Mutations in a minibinder against Francisella thioredoxin

The target was thioredoxin from Francisella.

Target sequence: MSKCIDISDSQFQDEVINSSTPVVLDFWAPWCGPCKMITPILEQVAEHYGDKVKICKINIDDNEDTAMKFAVRGVPTLMIFKDGENKETKVGVVQKSQLISTVDKYL

Starting binder sequence: GIIFRALAFDADGNPAYFFITRRRARQFRNEDEIIEDFLESVDRVNARAVYFQALEEEYEELKRRLRERLSDRDLRIFDQ

Structure prediction before any mutation:
Amino acid sequence: MSKCIDISDSQFQDEVINSSTPVVLDFWAPWCGPCKMITPILEQVAEHYGDKVKICKINIDDNEDTAMKFAVRGVPTLMIFKDGENKETKVGVVQKSQLISTVDKYL
Amino acid sequence: GIIFRALAFDADGNPAYFFITRRRARQFRNEDEIIEDFLESVDRVNARAVYFQALEEEYEELKRRLRERLSDRDLRIFDQ
């Protein structure tokens, strides 16, 4: 069953960097209305890829270290990681087709 | 914690929040650096409207200075 994984700063290395699949990492916050618009899109993308891609979410209110490390200054911010490296960064709401087109580059 | 945030809309109407935490703010040498960092974020998304709020009183002057710097851009500015 595919789903988005909520992670913390302490889980970032294992869940994102050490992942054997590409990872989509969503930086979000509870007070961020636009972040709610992206949630259903991420669920659909998770369903689309199944086990081929991992979808992670990290709450910046509770987890400042990762956001600071990657100079995240806005939410939502989506990053794609492949082989432990940040390959793509997109700030703001994205459409499902746009995200899939981007992720396909790193399969 | 977050001390300043802004809701920006790009030309397509897509929203994003930009924010500054106290930890981030303390890494800058002065307010000019904070302002430049924020302006880069606005320019990166090609923002057409910005709503911003200082969440702590000591940053109300930063808000005023940002309004001044944004006034020469092709965007609408709102504050709270």
């Amino acid at each position: 069953m595919s789903k988005c994984i909520d992670i913390s700063d302490s889980q970032f290395q294992d869940e994102v960097i050490n992942s054997s699949t590409p990872v989509v990492l969503d930086f979000w916050a509870p007070w961020c209305g636009p972040c709610k618009m992206i949630t259903p899109i991420l669920e659909q993308v998770a369903e689309h890829y199944g086990d081929k891609v991992k979808i992670c979410k990290i709450n910046i209110d509770d987890n400042e270290d990762t956001a600071m490390k990657f100079a995240v200054r806005g939410v939502p911010t989506l990053m794609i990681f492949k082989d432990g490296e940040n390959k793509e960064t997109k700030v703001g709401v994205v459409q499902k087709s746009q995200l899939i087109s981007t992720v396909d580059k790193y399969l | 914690g977050i001390i300043f945030r802004a809701l920006a809309f790009d030309a397509d109407g897509n929203p994003a929040y930009f924010f500054i935490t106290r930890r981030r703010a303390r890494q800058f040498r002065n307010e000019d650096e904070i302002i430049e960092d924020f302006l880069e974020s606005v320019d990166r998304v090609n923002a057409r409207a910005v709503y911003f709020q200082a969440l702590e009183e000591e940053y109300e002057e930063l808000k005023r200075r940002l309004r001044e710097r944004l006034s020469d851009r092709d965007l609408r500015i709102f504050d709270q």

All structures and effects on binding described here came from computational prediction, and none was measured.

Design 1. The starting binder served as the first template, the best design so far against which a mutation was compared. R24M changed a residue in the binder's first helix, where the arginine lay close to another positive side chain, target R73. The mutation was predicted to enhance affinity. M24 packed against R73, and binder Q27 gained contact with target M68. Binder R44 no longer sat near R73, while binder R23 lost its salt bridge to target E64. Methionine probably helped by replacing charge repulsion with a neutral, flexible chain that could lie along the arginine. This design became the template.

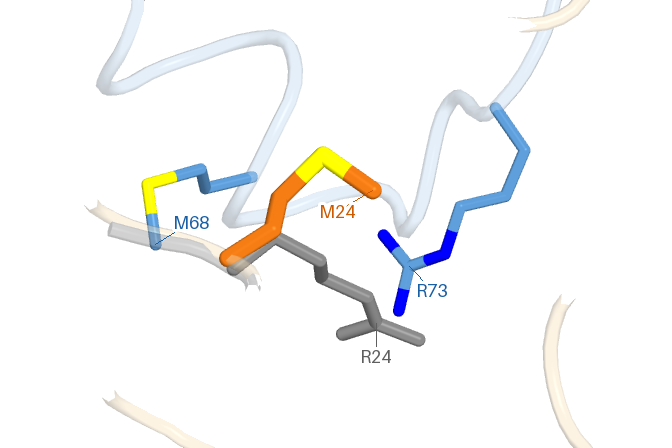
R24M near target M68 and R73, with the old side chain in gray, the new one in orange and target residues in blue. Each close-up shows one of several predicted models, with close polar atoms joined by dashes; only those that persist from model to model count as bonds in the text.

Design 2. F19N altered the binder's second strand. F19 had packed against target W31, I60, V72, R73, G74 and V75, and its backbone had hydrogen-bonded to that of R73. The modelled interaction became far weaker, and the binder could no longer be placed on the target with confidence. A small, polar asparagine presumably could not fill the largely nonpolar site that the ring had occupied. The template kept F19.

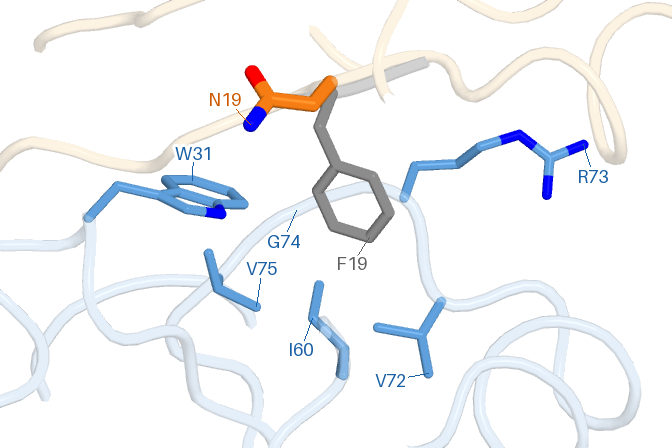
F19N with target W31, I60, V72, R73, G74 and V75.

Design 3. D37Y replaced an aspartate in the binder's second helix that packed against target R73 and formed a salt bridge with it. Predicted affinity stayed about the same. Y37 still touched R73, and binder E40 took up a salt bridge to that arginine. However, binder R44 again came near the like charge of R73, binder M24 lost contact with it, and binder V45 lost contact with target V91. These gains and losses may have balanced out. The mutation was not carried forward.

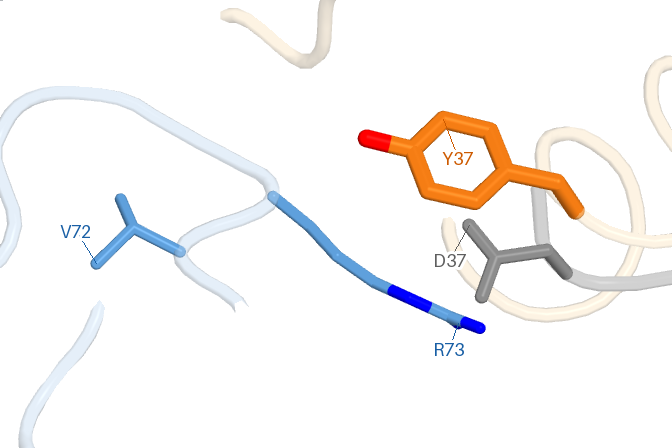
D37Y beside target V72 and R73.

Design 4. D37E lengthened the same binder side chain by one methylene, preserving the negative charge that paired with target R73. This variant was predicted to bind more weakly. E37 retained both the packing and the salt bridge, so the contacts did not explain the decline. A conservative substitution was evidently no guarantee of an equivalent prediction, and D37 stayed.

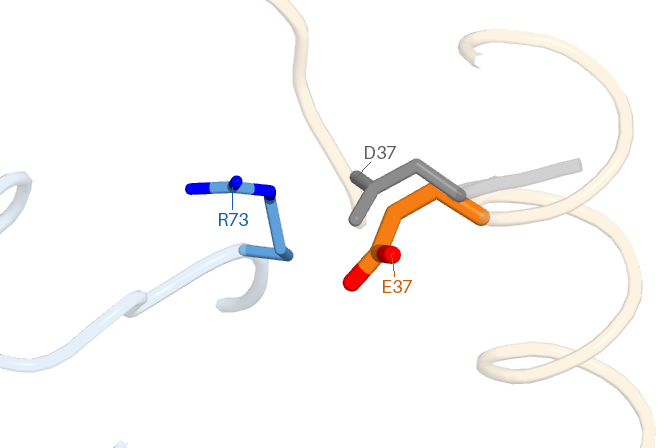
D37E beside target R73.

Design 5. F18E and T21R were made together in the binder's second strand. F18 had rested against target R73, G74 and V91, whereas T21 had only grazed target E64. The pair was computed to be strongly unfavorable, and no reliable bound arrangement emerged. Exchanging an aromatic ring for a charge may have disrupted packing along the strand, or the long arginine may have fitted poorly at position 21. Neither mutation was tested alone, so their effects could not be separated. Both were discarded.

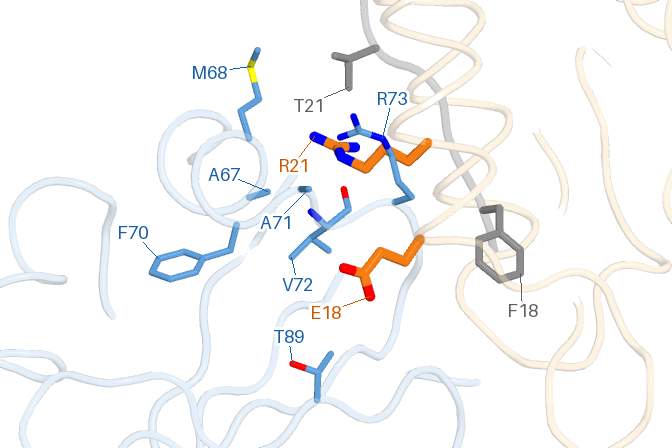
F18E and T21R laid onto the template's pose, with target A67, M68, F70, A71, V72, R73 and T89.

Design 6. A16V in the binder's second strand was combined with R67K in its third helix. A16 had made only marginal contact with target V75, P76, V91 and G92, and R67 had no persistent contact with the target. Together the mutations were expected to enhance affinity. V16 packed against target G74, V75 and G92, although binder F18 lost contact with V91. K67 remained away from the interface. Valine suits a strand and offers more nonpolar surface than alanine, which made it the likelier contributor, but it was not tested separately. Both mutations entered the template.

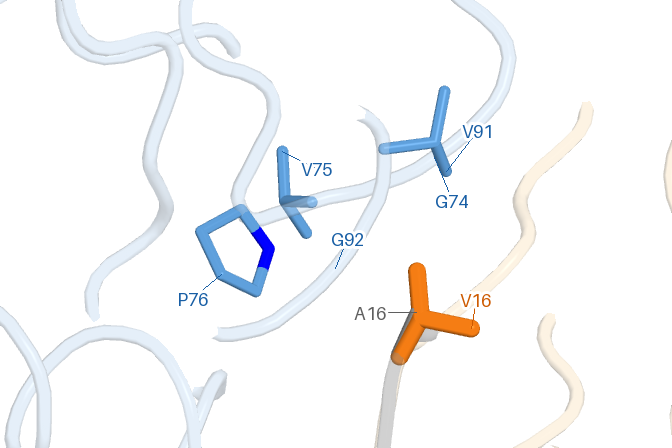
A16V with target G74, V75, P76, V91 and G92.

Design 7. Y17T changed the next residue of the binder's second strand. The tyrosine had packed against target W31, C32 and P34, with a backbone hydrogen bond to target V75. The modelled interaction got stronger. T17 kept the W31 contact and the backbone bond but no longer reached C32 or P34. Binder L7 now packed on P34, binder V16 reached target V91, and binder P15 formed a backbone hydrogen bond with target V93. The smaller, strand-favoring threonine probably let the neighboring residues settle closer to the target, more than repaying the loss of the ring. This design became the template.

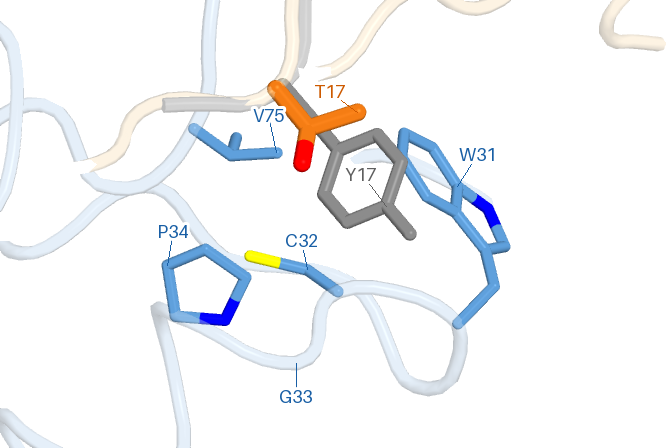
Y17T with target W31, C32, G33, P34 and V75.

Design 8. S41N in the binder's second helix was paired with E57P in a binder loop. S41 had lightly brushed target R73, and E57 had made no lasting target contact. The combination was expected to reduce affinity. N41 packed against R73, while P57 stayed out of contact. The larger asparagine may have crowded the arginine, or proline may have strained the loop by restricting its backbone. The comparison could not distinguish these possibilities, and neither mutation was kept.

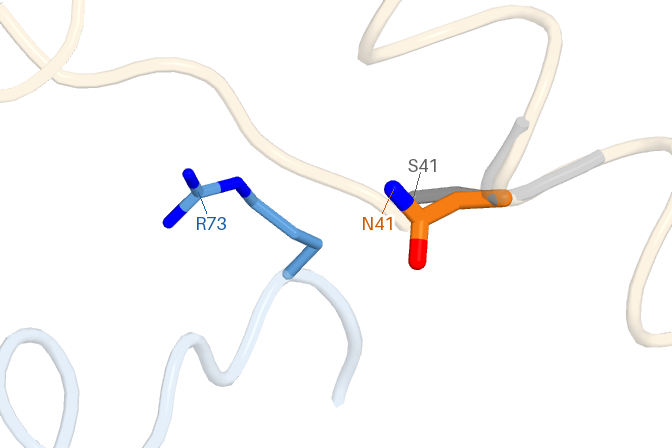
S41N beside target R73.

Design 9. F9Y added a hydroxyl to a ring in the binder's first strand that had no stable contact with the target. Computed binding was essentially unchanged. Y9 did not engage the target either, so the hydroxyl presumably had no partner across the interface. The template retained F9.

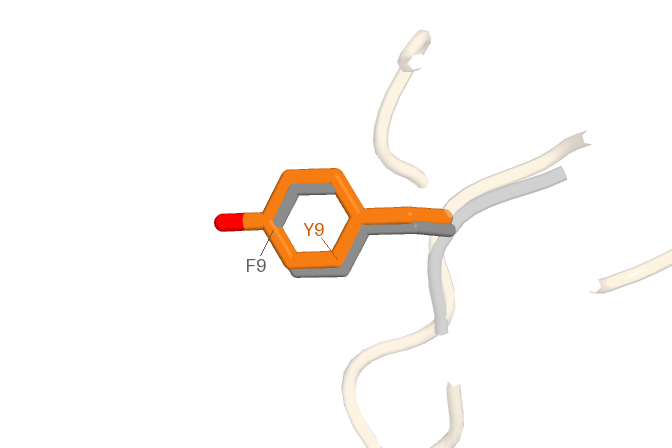
F9Y, with no target residue close enough to be drawn.

Design 10. D37V put a branched, nonpolar residue in place of the binder aspartate that packed and paired with target R73. There was no clear change in predicted affinity. V37 preserved the packing without the salt bridge, and binder R44 gained contact with target V91. Both tyrosine and valine had now been tolerated here, whereas glutamate had been unfavorable despite its charge. This suggested that a salt bridge from position 37 was not essential to the modelled interaction. The template was left as it was.

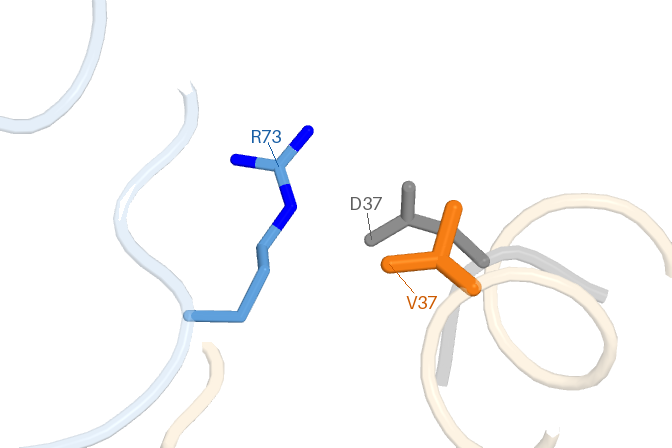
D37V beside target R73.

Design 11. R5L and L7Y both altered the binder's first strand, where R5 packed against target W31 and L7 against target P34. The double mutant was predicted to bind more weakly. L5 still touched W31, but Y7 made no consistent target contact, and binder V16 lost its packing against target V75 and V91. Tyrosine may have fitted poorly beside P34 and disturbed the seating of the second strand. Leucine also lacks the positive group with which arginine can stack on tryptophan, so either mutation could have contributed. Both were dropped.

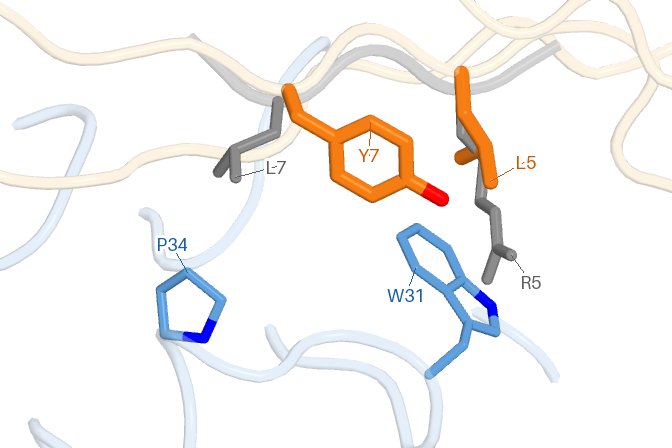
R5L and L7Y with target W31 and P34.

Design 12. T21Y placed a large aromatic side chain in the binder's second strand, where threonine had scarcely reached target E64. It was computed to be unfavorable. Y21 packed against target I60, E64, A67 and M68 and hydrogen-bonded to the I60 backbone. Target E64 also gained a hydrogen bond from the backbone of binder G1 and a salt bridge with binder R23. Elsewhere, binder L7 lost target P34, binder F19 lost its packing on target V75, and the backbone bond between binder P15 and target V93 disappeared. The ring probably shifted the binder toward the region around E64 at the expense of more valuable contacts along the strand. T21 was retained.

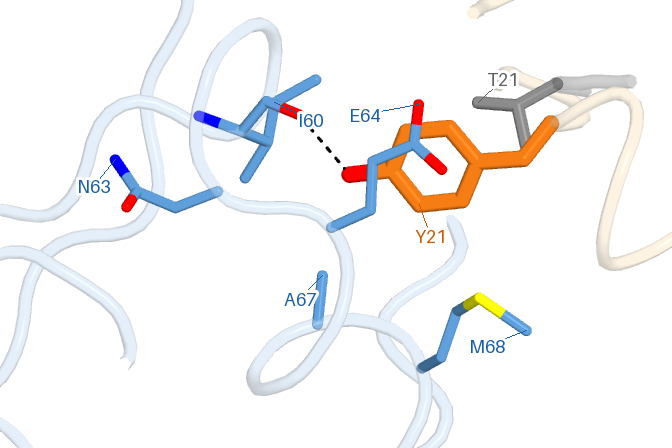
T21Y with target I60, N63, E64, A67 and M68.

Design 13. I3L in the binder's first strand was combined with L75V in a binder loop. Neither original residue was in regular contact with the target. The modelled interaction was about as strong as the template's. Both replacements also stayed off the interface, where modest exchanges between nonpolar side chains would be expected to matter little. Neither was adopted.

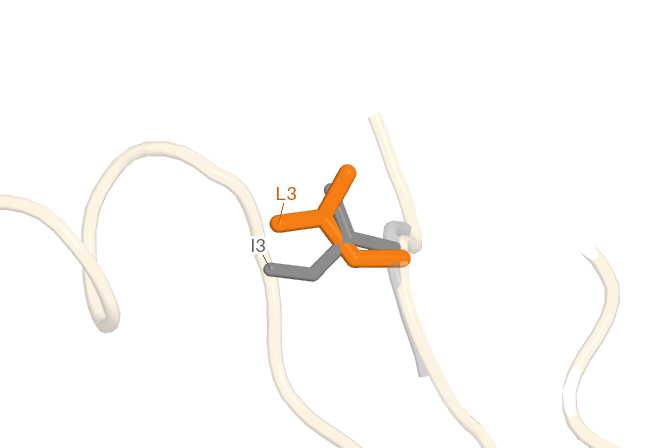
I3L, with no target residue near enough to be shown.

Design 14. S41T added a methyl group to the serine in the binder's second helix that just touched target R73. This mutation was expected to reduce affinity. T41 packed against R73, but binder F18 lost contact with target G74. The added bulk may have nudged the arginine and the adjoining backbone out of their preferred fit, and threonine is also less well suited to helices. Crowding would be consistent with design 8, although a second mutation had been present there. S41 stayed in the template.

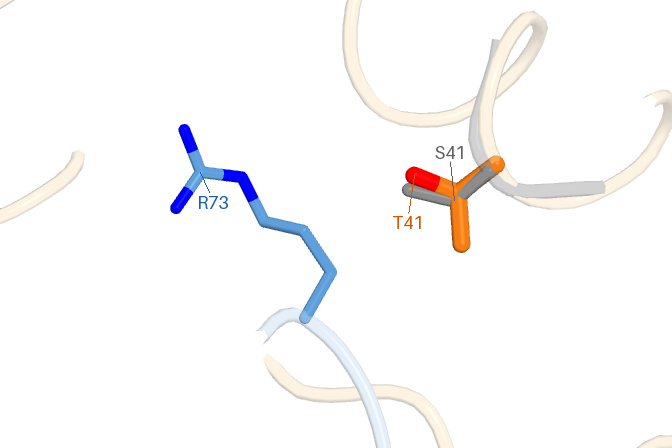
S41T beside target R73.

Design 15. I2M near the binder's N terminus was made with N14S in its second strand. I2 had packed against target W31, and N14 had made glancing contact with target V93 and Q95. Predicted binding was much the same as before. M2 maintained the W31 contact, S14 only brushed V93, and binder L7 lost its contact with target P34. Methionine apparently supplied similar nonpolar surface to isoleucine, while position 14 had offered little contact to lose. The pair was not carried forward.

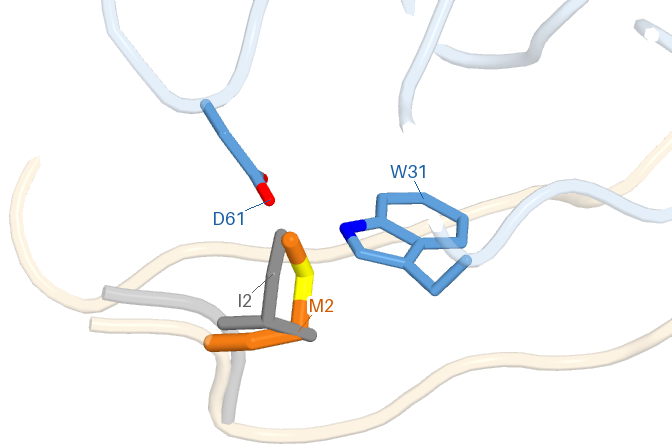
I2M with target W31 and D61.

Design 16. I2L exchanged the binder isoleucine that lay against target W31 for its isomer. The effect on computed affinity was negligible. L2 packed on W31 as well, and binder R5 gained a hydrogen bond to the W31 backbone without an evident overall benefit. Together with design 15, this suggested that position 2 accepted nonpolar side chains of several shapes. The template kept I2.

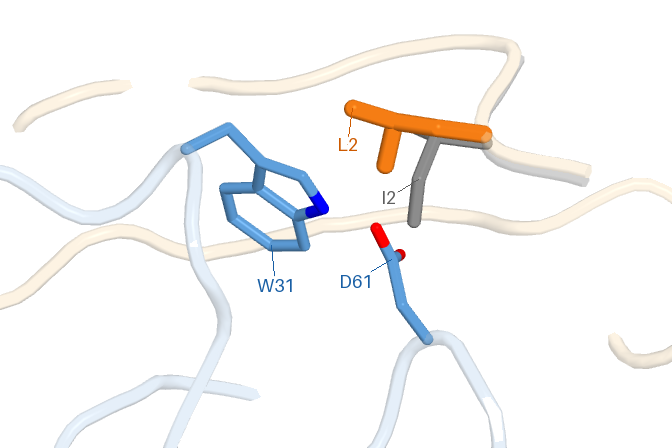
I2L with target W31 and D61.

The best binder overall was design 7, which carried A16V, Y17T, R24M and R67K. It was predicted to bind far more tightly than the starting binder, and its interface was modelled with confidence.

Final binder sequence: GIIFRALAFDADGNPVTFFITRRMARQFRNEDEIIEDFLESVDRVNARAVYFQALEEEYEELKRRLKERLSDRDLRIFDQ

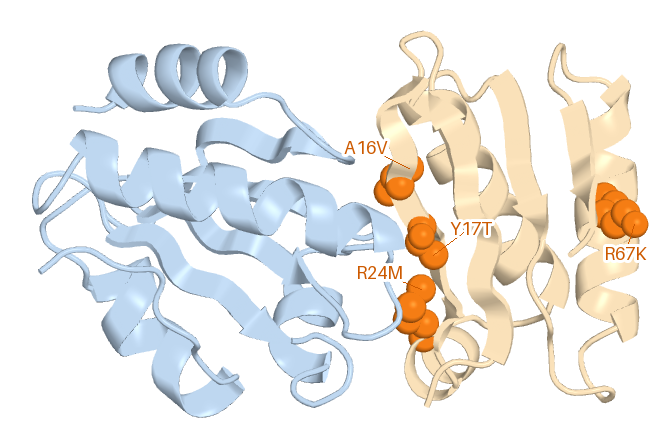
The whole final complex, with the target in pale blue, the binder in pale orange and side chains that differ from the start as orange spheres.

Against this target, the predictions favored a binder strand anchored by backbone hydrogen bonds from P15, T17 and F19 to target V93, V75 and R73, respectively. They favored a large nonpolar ring at binder position 19, in the site lined by target W31, I60, V72 and V75, and a compact threonine over tyrosine at 17. Valine at 16 and phenylalanine at 18 also appeared suitable, though each was varied only alongside another mutation. Binder I2 and R5 covered target W31, L7 and P15 covered P34, and V45 met V91. Binder R23 and Q27 rested on target M68, with R23 also pairing with D65.

Around target R73, the predictions preferred neutral methionine to arginine at binder position 24 and a small serine at 41, and they accepted aspartate, valine or tyrosine at 37. They disfavored asparagine at 19, glutamate at 37, tyrosine at 21 and threonine at 41. Added contacts did not reliably improve predicted binding, particularly when they came at the cost of the central strand's fit.